Reading side-chain swaps in a nanobody against a TRAM domain-containing protein

The target is a TRAM domain-containing protein: MEDQVDEEVKNERVHRLITLNDQLAKEYASRFEGEVLEVIPEEHITEGNQENLIAGYTDNYLRVVFEGSDELIGKLVKVKITKAGYPHNEGQFVRVLEEQLS

The starting nanobody, numbered sequentially along its chain, is: QVQLVESGGGLVQPGGSLRLSCAASGFTFSDYYMTWVRQAPGKGPEWIAVIYGSYTRNRTDSTKGRFTISRDNAKNTLYLQMTSLKPEDTALYYCAKNDDDTGDPDYRGPGTQVTVSS

Structure prediction before any mutation:
């Protein structure tokens, strides 16, 4: 049983919330420029000629992209937020926090 | 206590080679992004190269291809291999570690002098 009209309205409301959330997240992230936050890198990023870009989320759900080797993926690390932006924030790797647990 | 102690500098003729070492203690060396920096008299600091994990990046165009950063985590030692040295490479060379709270390379050693002169 399908309610396609309700689904379309529901999808449109979700899209507006996502757009507002992205704007609020960007404004919120700008408050953290220059600060060091904890991130778990989850993915390798292949963007143009950039090598060894990795990305993950902070505990307050900011997406951060920074240079680092793929060996950091899955580890808890500290990253300095260097530039807030959309669709992601830029960072600089500082150190591994939980390598000793592996 | 974080300690960084550089060695391997000296007087060398143009075209020569040197290998600098930075002995690290007081922190888990393998966890950290490490940097070589140089400073000539009367000039600001110049960031030569960085290393994090197996990844390295030269940050100064004039040393690219001539200077190679590396590390040995088992010995807690950072290296800078310098070749084809020029008089303009004359400077105090030091290694740096990022501070956990600021993310800046605030922990530095006293440095090792490299002088390139005929």
């Amino acid at each position: 049983m399908e309610d396609q009209v309700d689904e379309e309205v529901k999808n449109e409301r979700v899209h507006r919330l996502i757009t507002l959330n992205d704007q609020l997240a960007k404004e919120y992230a700008s408050r953290f420029e220059g600060e060091v936050l904890e991130v778990i890198p989850e993915e390798h990023i292949t963007e143009g000629n950039q090598e060894n870009l990795i990305a993950g989320y902070t505990d307050n759900y900011l997406r951060v992209v920074f240079e680092g080797s793929d060996e950091l993926i899955g580890k808890l690390v500290k990253v300095k937020i260097t530039k807030a932006g959309y669709p992601h924030n830029e960072g600089q790797f500082v150190r591994v926090l939980e390598e000793q647990l592996s | 206590q974080v300690q960084l102690v550089e060695s391997g500098g000296g007087l060398v003729q143009p075209g020569g080679s040197l290998r600098l070492s930075c002995a690290a203690s007081g922190f888990t060396f393998s966890d950290y992004y490490m940097t070589w920096v140089r400073q000539a008299p009367g000039k600001g600091p110049e960031w030569i190269a960085v290393i994090y994990g197996s990844y390295t990046r030269n940050r100064t165009d004039s040393t690219k291809g001539r200077f190679t950063i590396s590390r040995d985590n088992a010995k807690n030692t950072l290296y800078l291999q310098m070749t084809s040295l020029k008089p303009e490479d004359t400077a105090l060379y030091y290694c740096a570690k990022n501070d956990d709270d600021t993310g800046d390379p605030d922990y530095r050693g006293p440095g090792t002098q490299v002088t390139v002169s005929s």

Every structure and binding outcome here is a computer prediction, and none has been measured.

What happens if the binder takes Tyr32→Trp in CDR1 together with Asp100→Val in CDR3?

Prediction: The pair is expected to diminish binding. In the starting design, both residues rest against target Arg95, the tyrosine adding a hydrogen bond and the aspartate a salt bridge. Valine cannot offer that charge, although the mutant is placed too uncertainly to read its contacts. The start remains the parent, the best design so far, from which the next mutant is made.

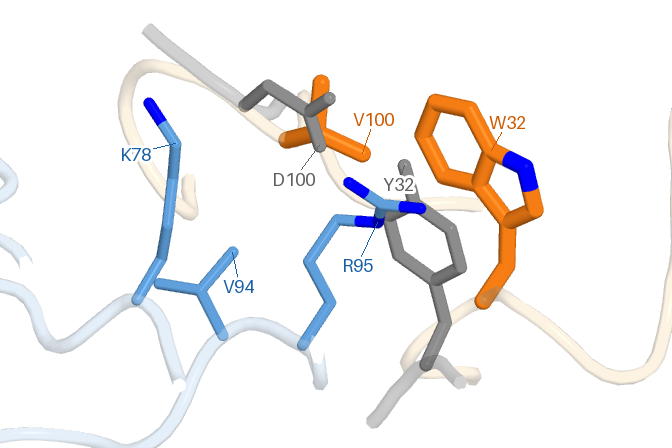
Binder swaps Tyr32→Trp and Asp100→Val near target Lys78, Val94 and Arg95, with old side chains gray, new ones orange and target residues blue. Here and below, any dashes link polar atoms that lie close in one sampled model; the discussion ignores those that don't recur across predictions.

How does the binder fare with Asp31→Trp in CDR1 and Tyr52→Ser in CDR2?

Prediction: Modelled binding diminishes. Binder Asp31 forms a salt bridge with target Arg95 and a backbone hydrogen bond with target Val96, while binder Tyr52 leans on target Phe93. Serine may be too small to replace that packing, but with two swaps and no reliable structure, the cause stays open.

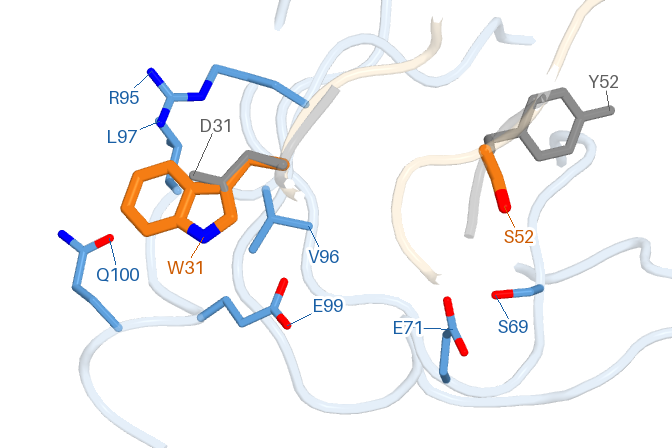
Asp31→Trp and Tyr52→Ser, laid onto the parent's pose near target Ser69, Glu71, Arg95 and Val96.

What about Tyr33→Asn in CDR1 with Tyr55→Phe in CDR2?

Prediction: This mutant is predicted to diminish binding. Binder Tyr33 lies against target Phe93, and binder Tyr55 against target Asn52 and Ser69. The first swap removes a ring and the second only a hydroxyl. No dependable pose shows which loss matters.

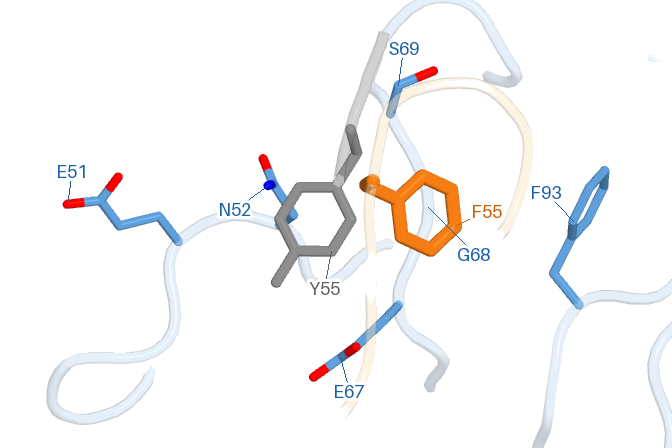
Tyr55→Phe beside target Asn52, Glu67, Gly68 and Ser69.

Suppose the swaps are Tyr33→Leu and, in CDR3, Asp104→Asn?

Prediction: Binding is computed to diminish. Leucine offers target Phe93 a nonpolar surface of a different shape. Asparagine keeps the size of binder Asp104 but drops the charge behind its salt bridge with target Lys80. That is a plausible cost, though the mutant's own contacts are unresolved.

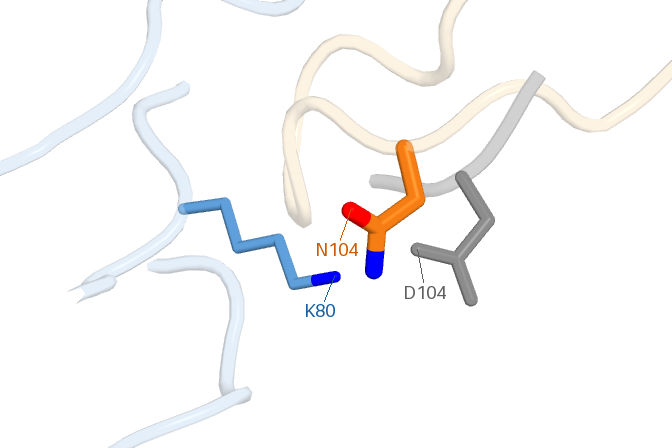
Asp104→Asn, overlaid on the parent's pose beside target Lys80.

What does Tyr32→Gln do by itself?

Prediction: It diminishes predicted binding. Binder Tyr32 both hydrogen-bonds to target Arg95 and lies against it. Glutamine can make hydrogen bonds but has no broad aromatic face. The new pose is uncertain, yet this single swap suggests that a polar group alone does not replace the tyrosine.

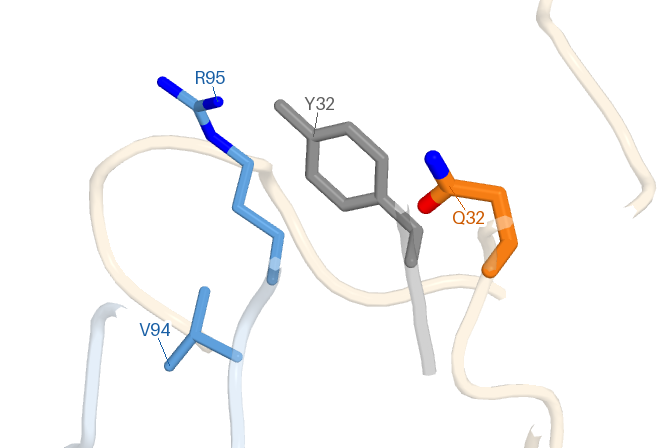
Tyr32→Gln next to target Val94 and Arg95.

Which way does the binder go with Tyr33→Gln plus Pro105→Phe in CDR3?

Prediction: The swaps are predicted to boost binding. Binder Gln33 still packs against target Phe93, so that contact does not require a ring. Binder Pro105 has no steady partner, whereas the new phenylalanine grazes target Gln92. Meanwhile, binder Asp100 stops packing against target Arg95 but keeps its salt bridge. These modest changes do not clearly explain the gain. Both swaps are carried into the new parent.

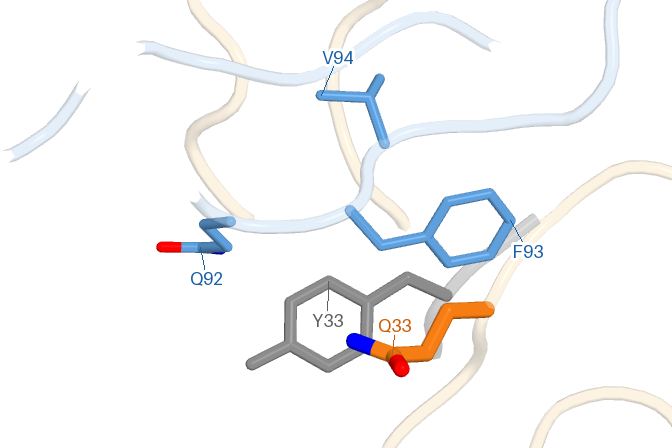
Tyr33→Gln alongside target Gln92, Phe93 and Val94.

On this parent, what follows from Asp100→Pro?

Prediction: Expected binding diminishes sharply. Proline cannot make the salt bridge that binder Asp100 forms with target Arg95, and it also restricts the backbone of CDR3. Either effect could be responsible, and the mutant settles into no trustworthy pose that would separate them.

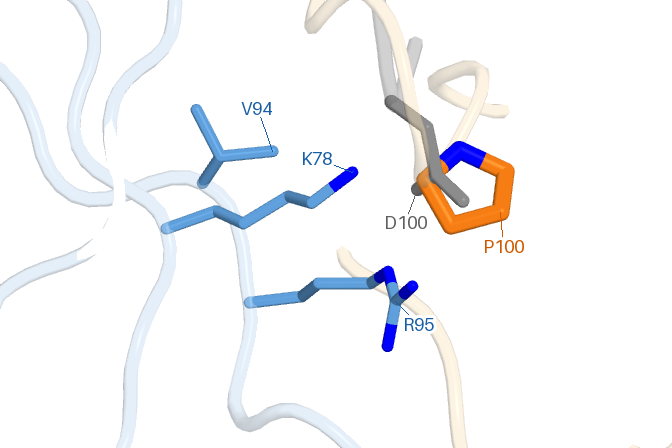
Asp100→Pro near target Lys78, Val94 and Arg95.

How does CDR3 respond to Gly103→Leu?

Prediction: The swap greatly diminishes modelled binding. Binder Gly103 makes a backbone hydrogen bond to target Gln92. Glycine can sit close to a surface and adopt backbone angles that other residues resist, so leucine may crowd the strand or distort the loop. Where the leucine ends up is unclear.

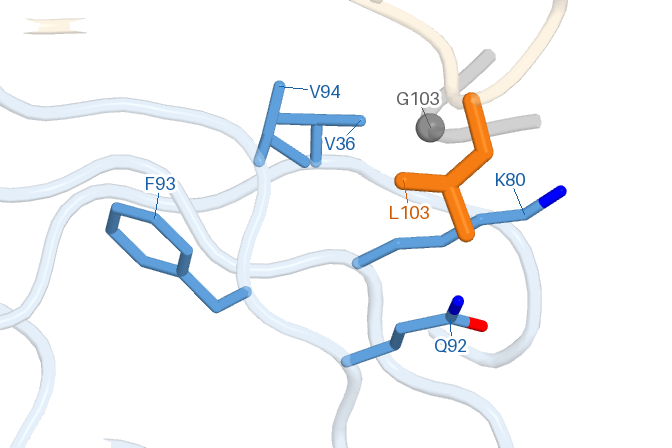
Gly103→Leu among target Val36, Lys80, Gln92 and Val94.

What comes of pairing Asp31→Met with Thr102→Val in CDR3?

Prediction: Together they diminish computed binding. Binder Asp31 has mixed surroundings, attracted to target Arg95 but close to the like charge of target Glu99, and methionine would remove both effects. Binder Thr102 only brushes target Val36 and Lys80. Without a firm placement for the mutant, neither swap can take the blame.

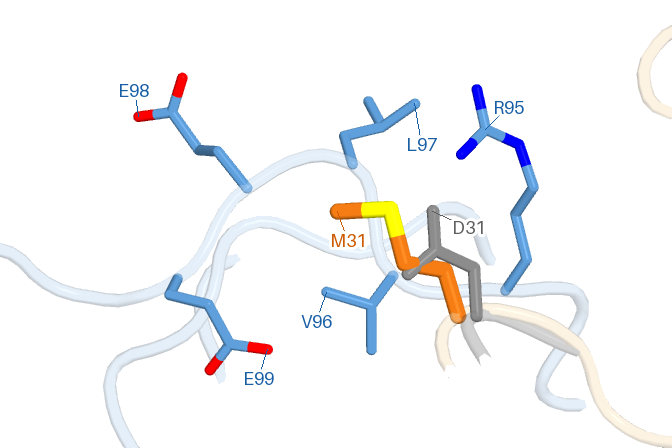
Asp31→Met by target Arg95, Val96 and Glu99.

And Arg57→Tyr, alone in CDR2?

Prediction: Binding is predicted to diminish steeply. Binder Arg57 forms salt bridges with target Glu51 and Glu67 and also presses against the latter. Tyrosine supplies bulk without charge. Although its contacts cannot be assigned, the result suggests that this acidic patch favors a positive partner.

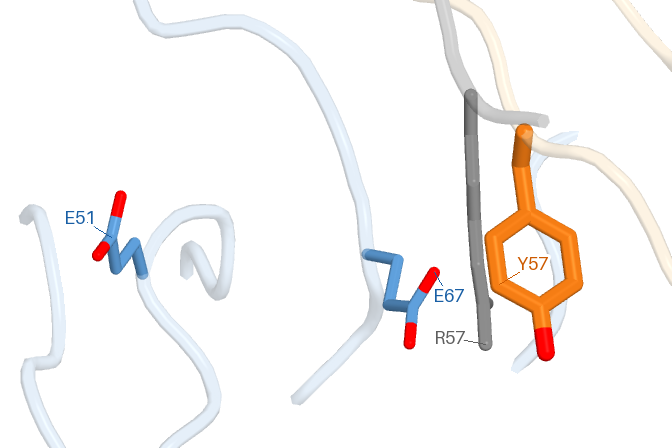
Arg57→Tyr with target Glu51 and Glu67.

What if Asp31→Arg is combined with Asp104→Tyr?

Prediction: This combination strongly diminishes predicted binding. It removes the binder acids that pair with target Arg95 and Lys80. An arginine at binder position 31 might attract target Glu99, but it could also repel target Arg95. The modelled complex is too uncertain to test either idea.

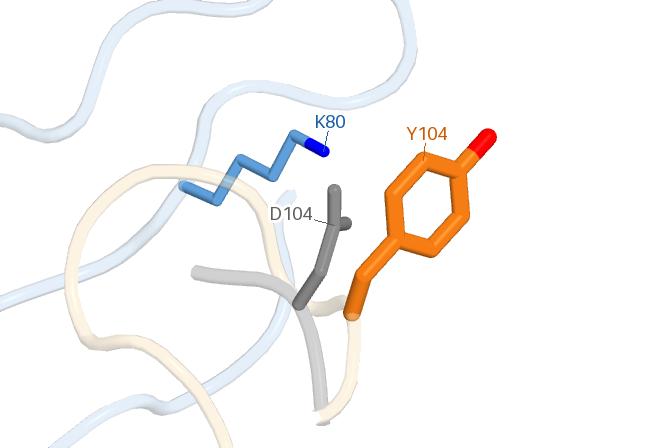
Asp104→Tyr, superimposed on the parent's pose near target Lys80.

Where do Tyr32→Asp and the CDR2 swap Ser54→Arg lead?

Prediction: Computed binding is much diminished. The charges look complementary, since binder Tyr32 contacts target Arg95 and binder Ser54 lightly touches target Glu71. Yet no convincing pose emerges. Opposite charges need suitable reach and geometry, and a short aspartate may be a poor substitute for the tyrosine's packing.

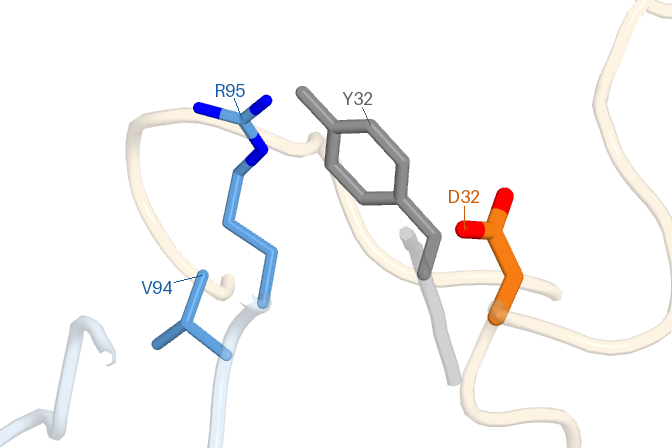
Tyr32→Asp beside target Val94 and Arg95.

What is the effect of Asp31→Tyr together with Asn98→Pro in CDR3?

Prediction: A large boost in binding is expected. Binder Tyr31 keeps the backbone hydrogen bond to target Val96, giving up the salt bridge with target Arg95 but also the like-charge encounter with target Glu99. Binder Pro98 sits against target Val94, as the asparagine does. Relief of repulsion and a stiffer CDR3 are both possible causes. Removing the acid is no guarantee, however, since the mutants carrying tryptophan, methionine or arginine there, each with another swap, all fare worse. This mutant becomes the parent, with both swaps kept.

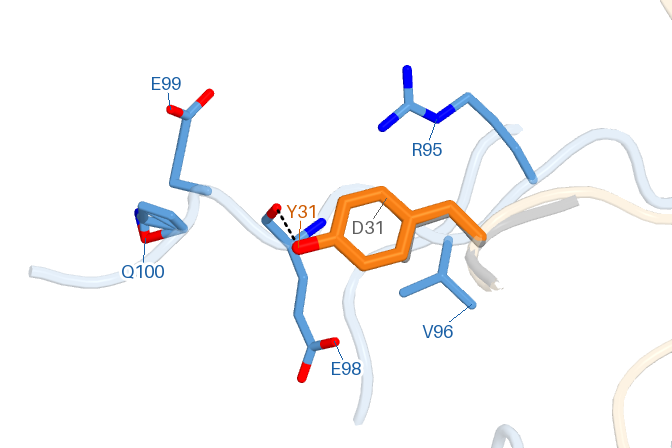
Asp31→Tyr near target Arg95, Val96 and Glu99.

How do Tyr32→Arg and Ser54→Ala affect the new parent?

Prediction: They are expected to diminish binding severely. Arginine puts a positive charge where binder Tyr32 meets target Arg95, and alanine lacks the hydroxyl of binder Ser54, which in this parent hydrogen-bonds to target Glu71. Both are plausible penalties, though the mutant's arrangement remains undetermined.

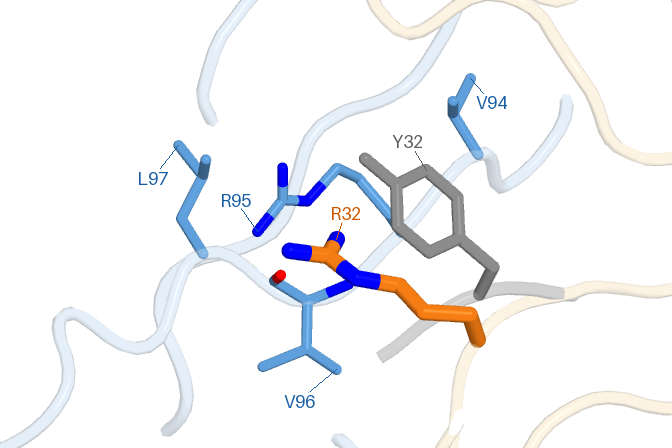
Tyr32→Arg, laid onto the parent's pose by target Val94, Arg95 and Val96.

What does Tyr52→Ile bring on its own?

Prediction: It boosts predicted binding. The tyrosine contacts target Leu72, Phe93 and Val96, while isoleucine keeps Phe93 and trades the others for target Glu67 and Gly68. Elsewhere, binder Tyr31 gains packing against target Val96 and Glu99, and binder Ser54 gains a hydrogen bond to target Ser69. A compact, branched hydrophobe may let the neighboring loops seat more closely. The swap is carried forward in a new parent.

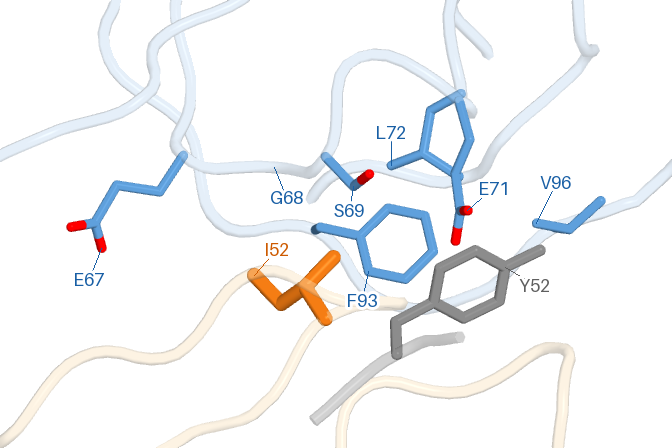
Tyr52→Ile among target Glu67, Gly68, Leu72, Phe93 and Val96.

What happens when Asp99→Glu lengthens an acid in CDR3?

Prediction: Modelled binding is essentially unchanged. Either side chain only skims target Val94, which may be why the extra length matters little. The neighboring binder Asp100 loses its backbone hydrogen bond to target Lys78 without an evident cost. The parent keeps Asp99.

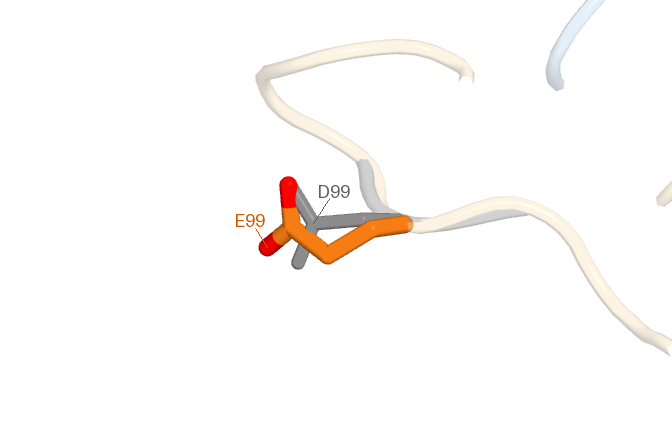
Asp99→Glu in the binder, with no target residue close enough to be drawn.

How does Gly103→Glu compare with the parent?

Prediction: Binding is expected to diminish. In this parent, binder Gly103 makes only glancing contact with target Val36, Lys80 and Val94. Glutamate packs against target Lys80, Gln92 and Val94, but binder Asp104 loses its salt bridge with that lysine, and binder Asp100 loses its backbone hydrogen bond to target Lys78. The added side chain seems to win contacts at its neighbors' expense, which fits the leucine result at this position.

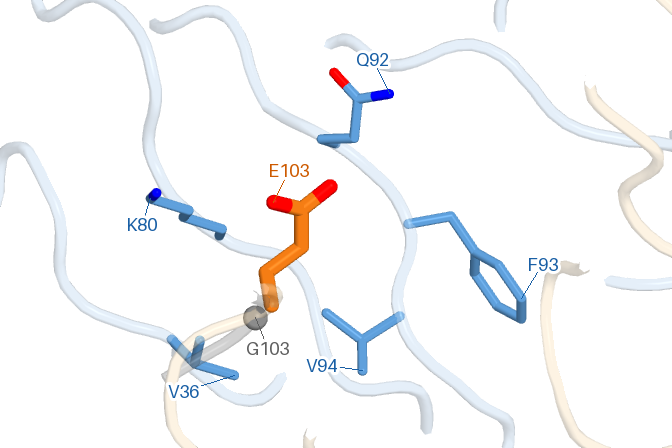
Gly103→Glu with target Val36, Lys80, Gln92 and Val94.

What results from Ile52→Thr with Asp100→Gln?

Prediction: The pair diminishes computed binding by a wide margin. Threonine holds on to target Phe93 but lets go of target Glu67 and Gly68. Glutamine packs against target Arg95 and hydrogen-bonds to it, but the salt bridge is gone, as is the backbone bond to target Lys78. Binder Gln33 and Ser54 also lose hydrogen bonds to target Phe93 and Ser69, respectively, and binder Arg57 exchanges its salt bridge with target Glu51 for packing against target Glu67. Roughly similar shapes apparently do not make up for altered chemistry, though each swap's share is unknown.

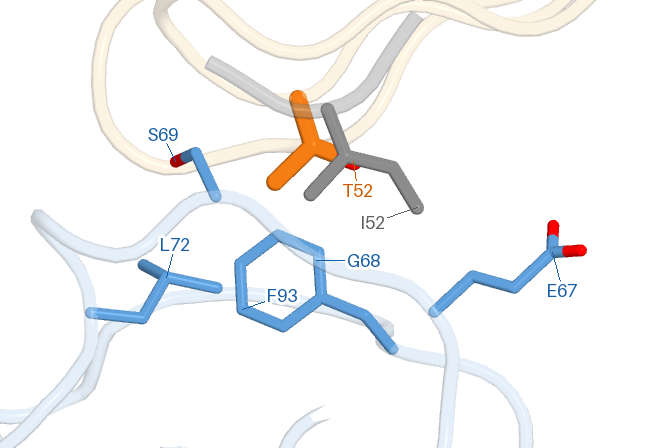
Ile52→Thr near target Glu67, Gly68 and Phe93.

What do Tyr55→Ala and Asp104→Tyr do together?

Prediction: They are predicted to diminish binding greatly. Alanine still touches target Asn52, Gly68 and Ser69, but loses the tyrosine's packing and hydrogen bond with target Glu67. Binder Tyr104 merely grazes target Lys80, where the aspartate forms a salt bridge. Binder Arg57 and Arg59 lose their respective salt bridges with target Glu51 and Glu67, although Arg57 gains packing against the latter. Charge pairing thus suffers in both CDR2 and CDR3, which may explain the size of the drop.

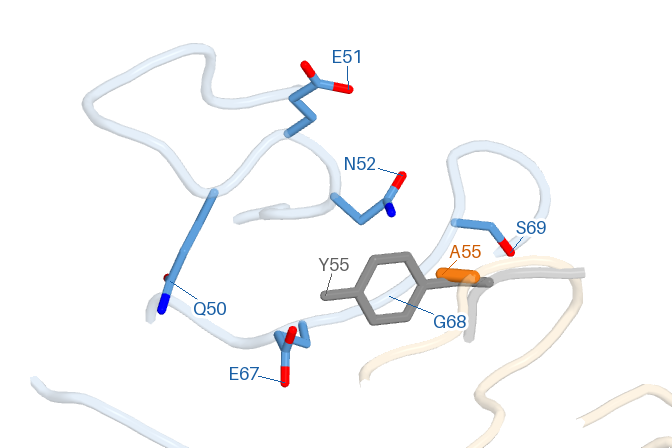
Tyr55→Ala beside target Asn52, Glu67, Gly68 and Ser69.

The best design of the series carries Asp31→Tyr, Tyr33→Gln, Tyr52→Ile, Asn98→Pro and Pro105→Phe. Its interface is modelled with confidence, and it is predicted to bind far better than the start.

Its sequence is: QVQLVESGGGLVQPGGSLRLSCAASGFTFSYYQMTWVRQAPGKGPEWIAVIIGSYTRNRTDSTKGRFTISRDNAKNTLYLQMTSLKPEDTALYYCAKPDDDTGDFDYRGPGTQVTVSS

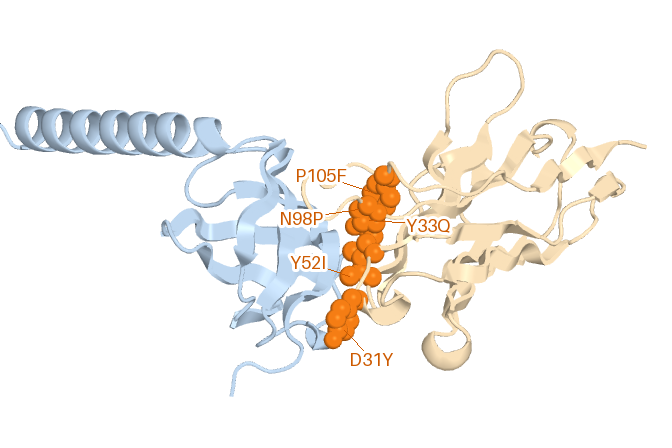
The whole final complex, with the target pale blue, the binder pale orange and the side chains that differ from the start as orange spheres.

The predictions favor a binder that lies along the target strand from Gln92 to Val96. Binder Tyr31 and Gln33 make backbone-to-backbone hydrogen bonds with target Val96 and Val94, and binder Pro98 rests on Val94, though these residues arrive in paired swaps and cannot be credited individually. Single swaps give firmer support to tyrosine at binder position 32, offering a ring and a hydrogen bond to target Arg95, and to the compact hydrophobe isoleucine at position 52, between target Phe93 and Glu67.

Around that core, the predictions favor matched charges. The target's acidic Glu51 and Glu67 suit arginines at binder positions 57 and 59, with Tyr55 adding packing and a hydrogen bond. Its basic Arg95, Lys78 and Lys80 suit aspartates at binder positions 100, 101 and 104, although the case for Arg59 and Asp101 rests on modelled contacts alone. The changes to avoid are neutralizing these charge pairs, replacing binder Tyr32, and putting a sizeable side chain on binder Gly103, where added contact comes with weaker predicted binding.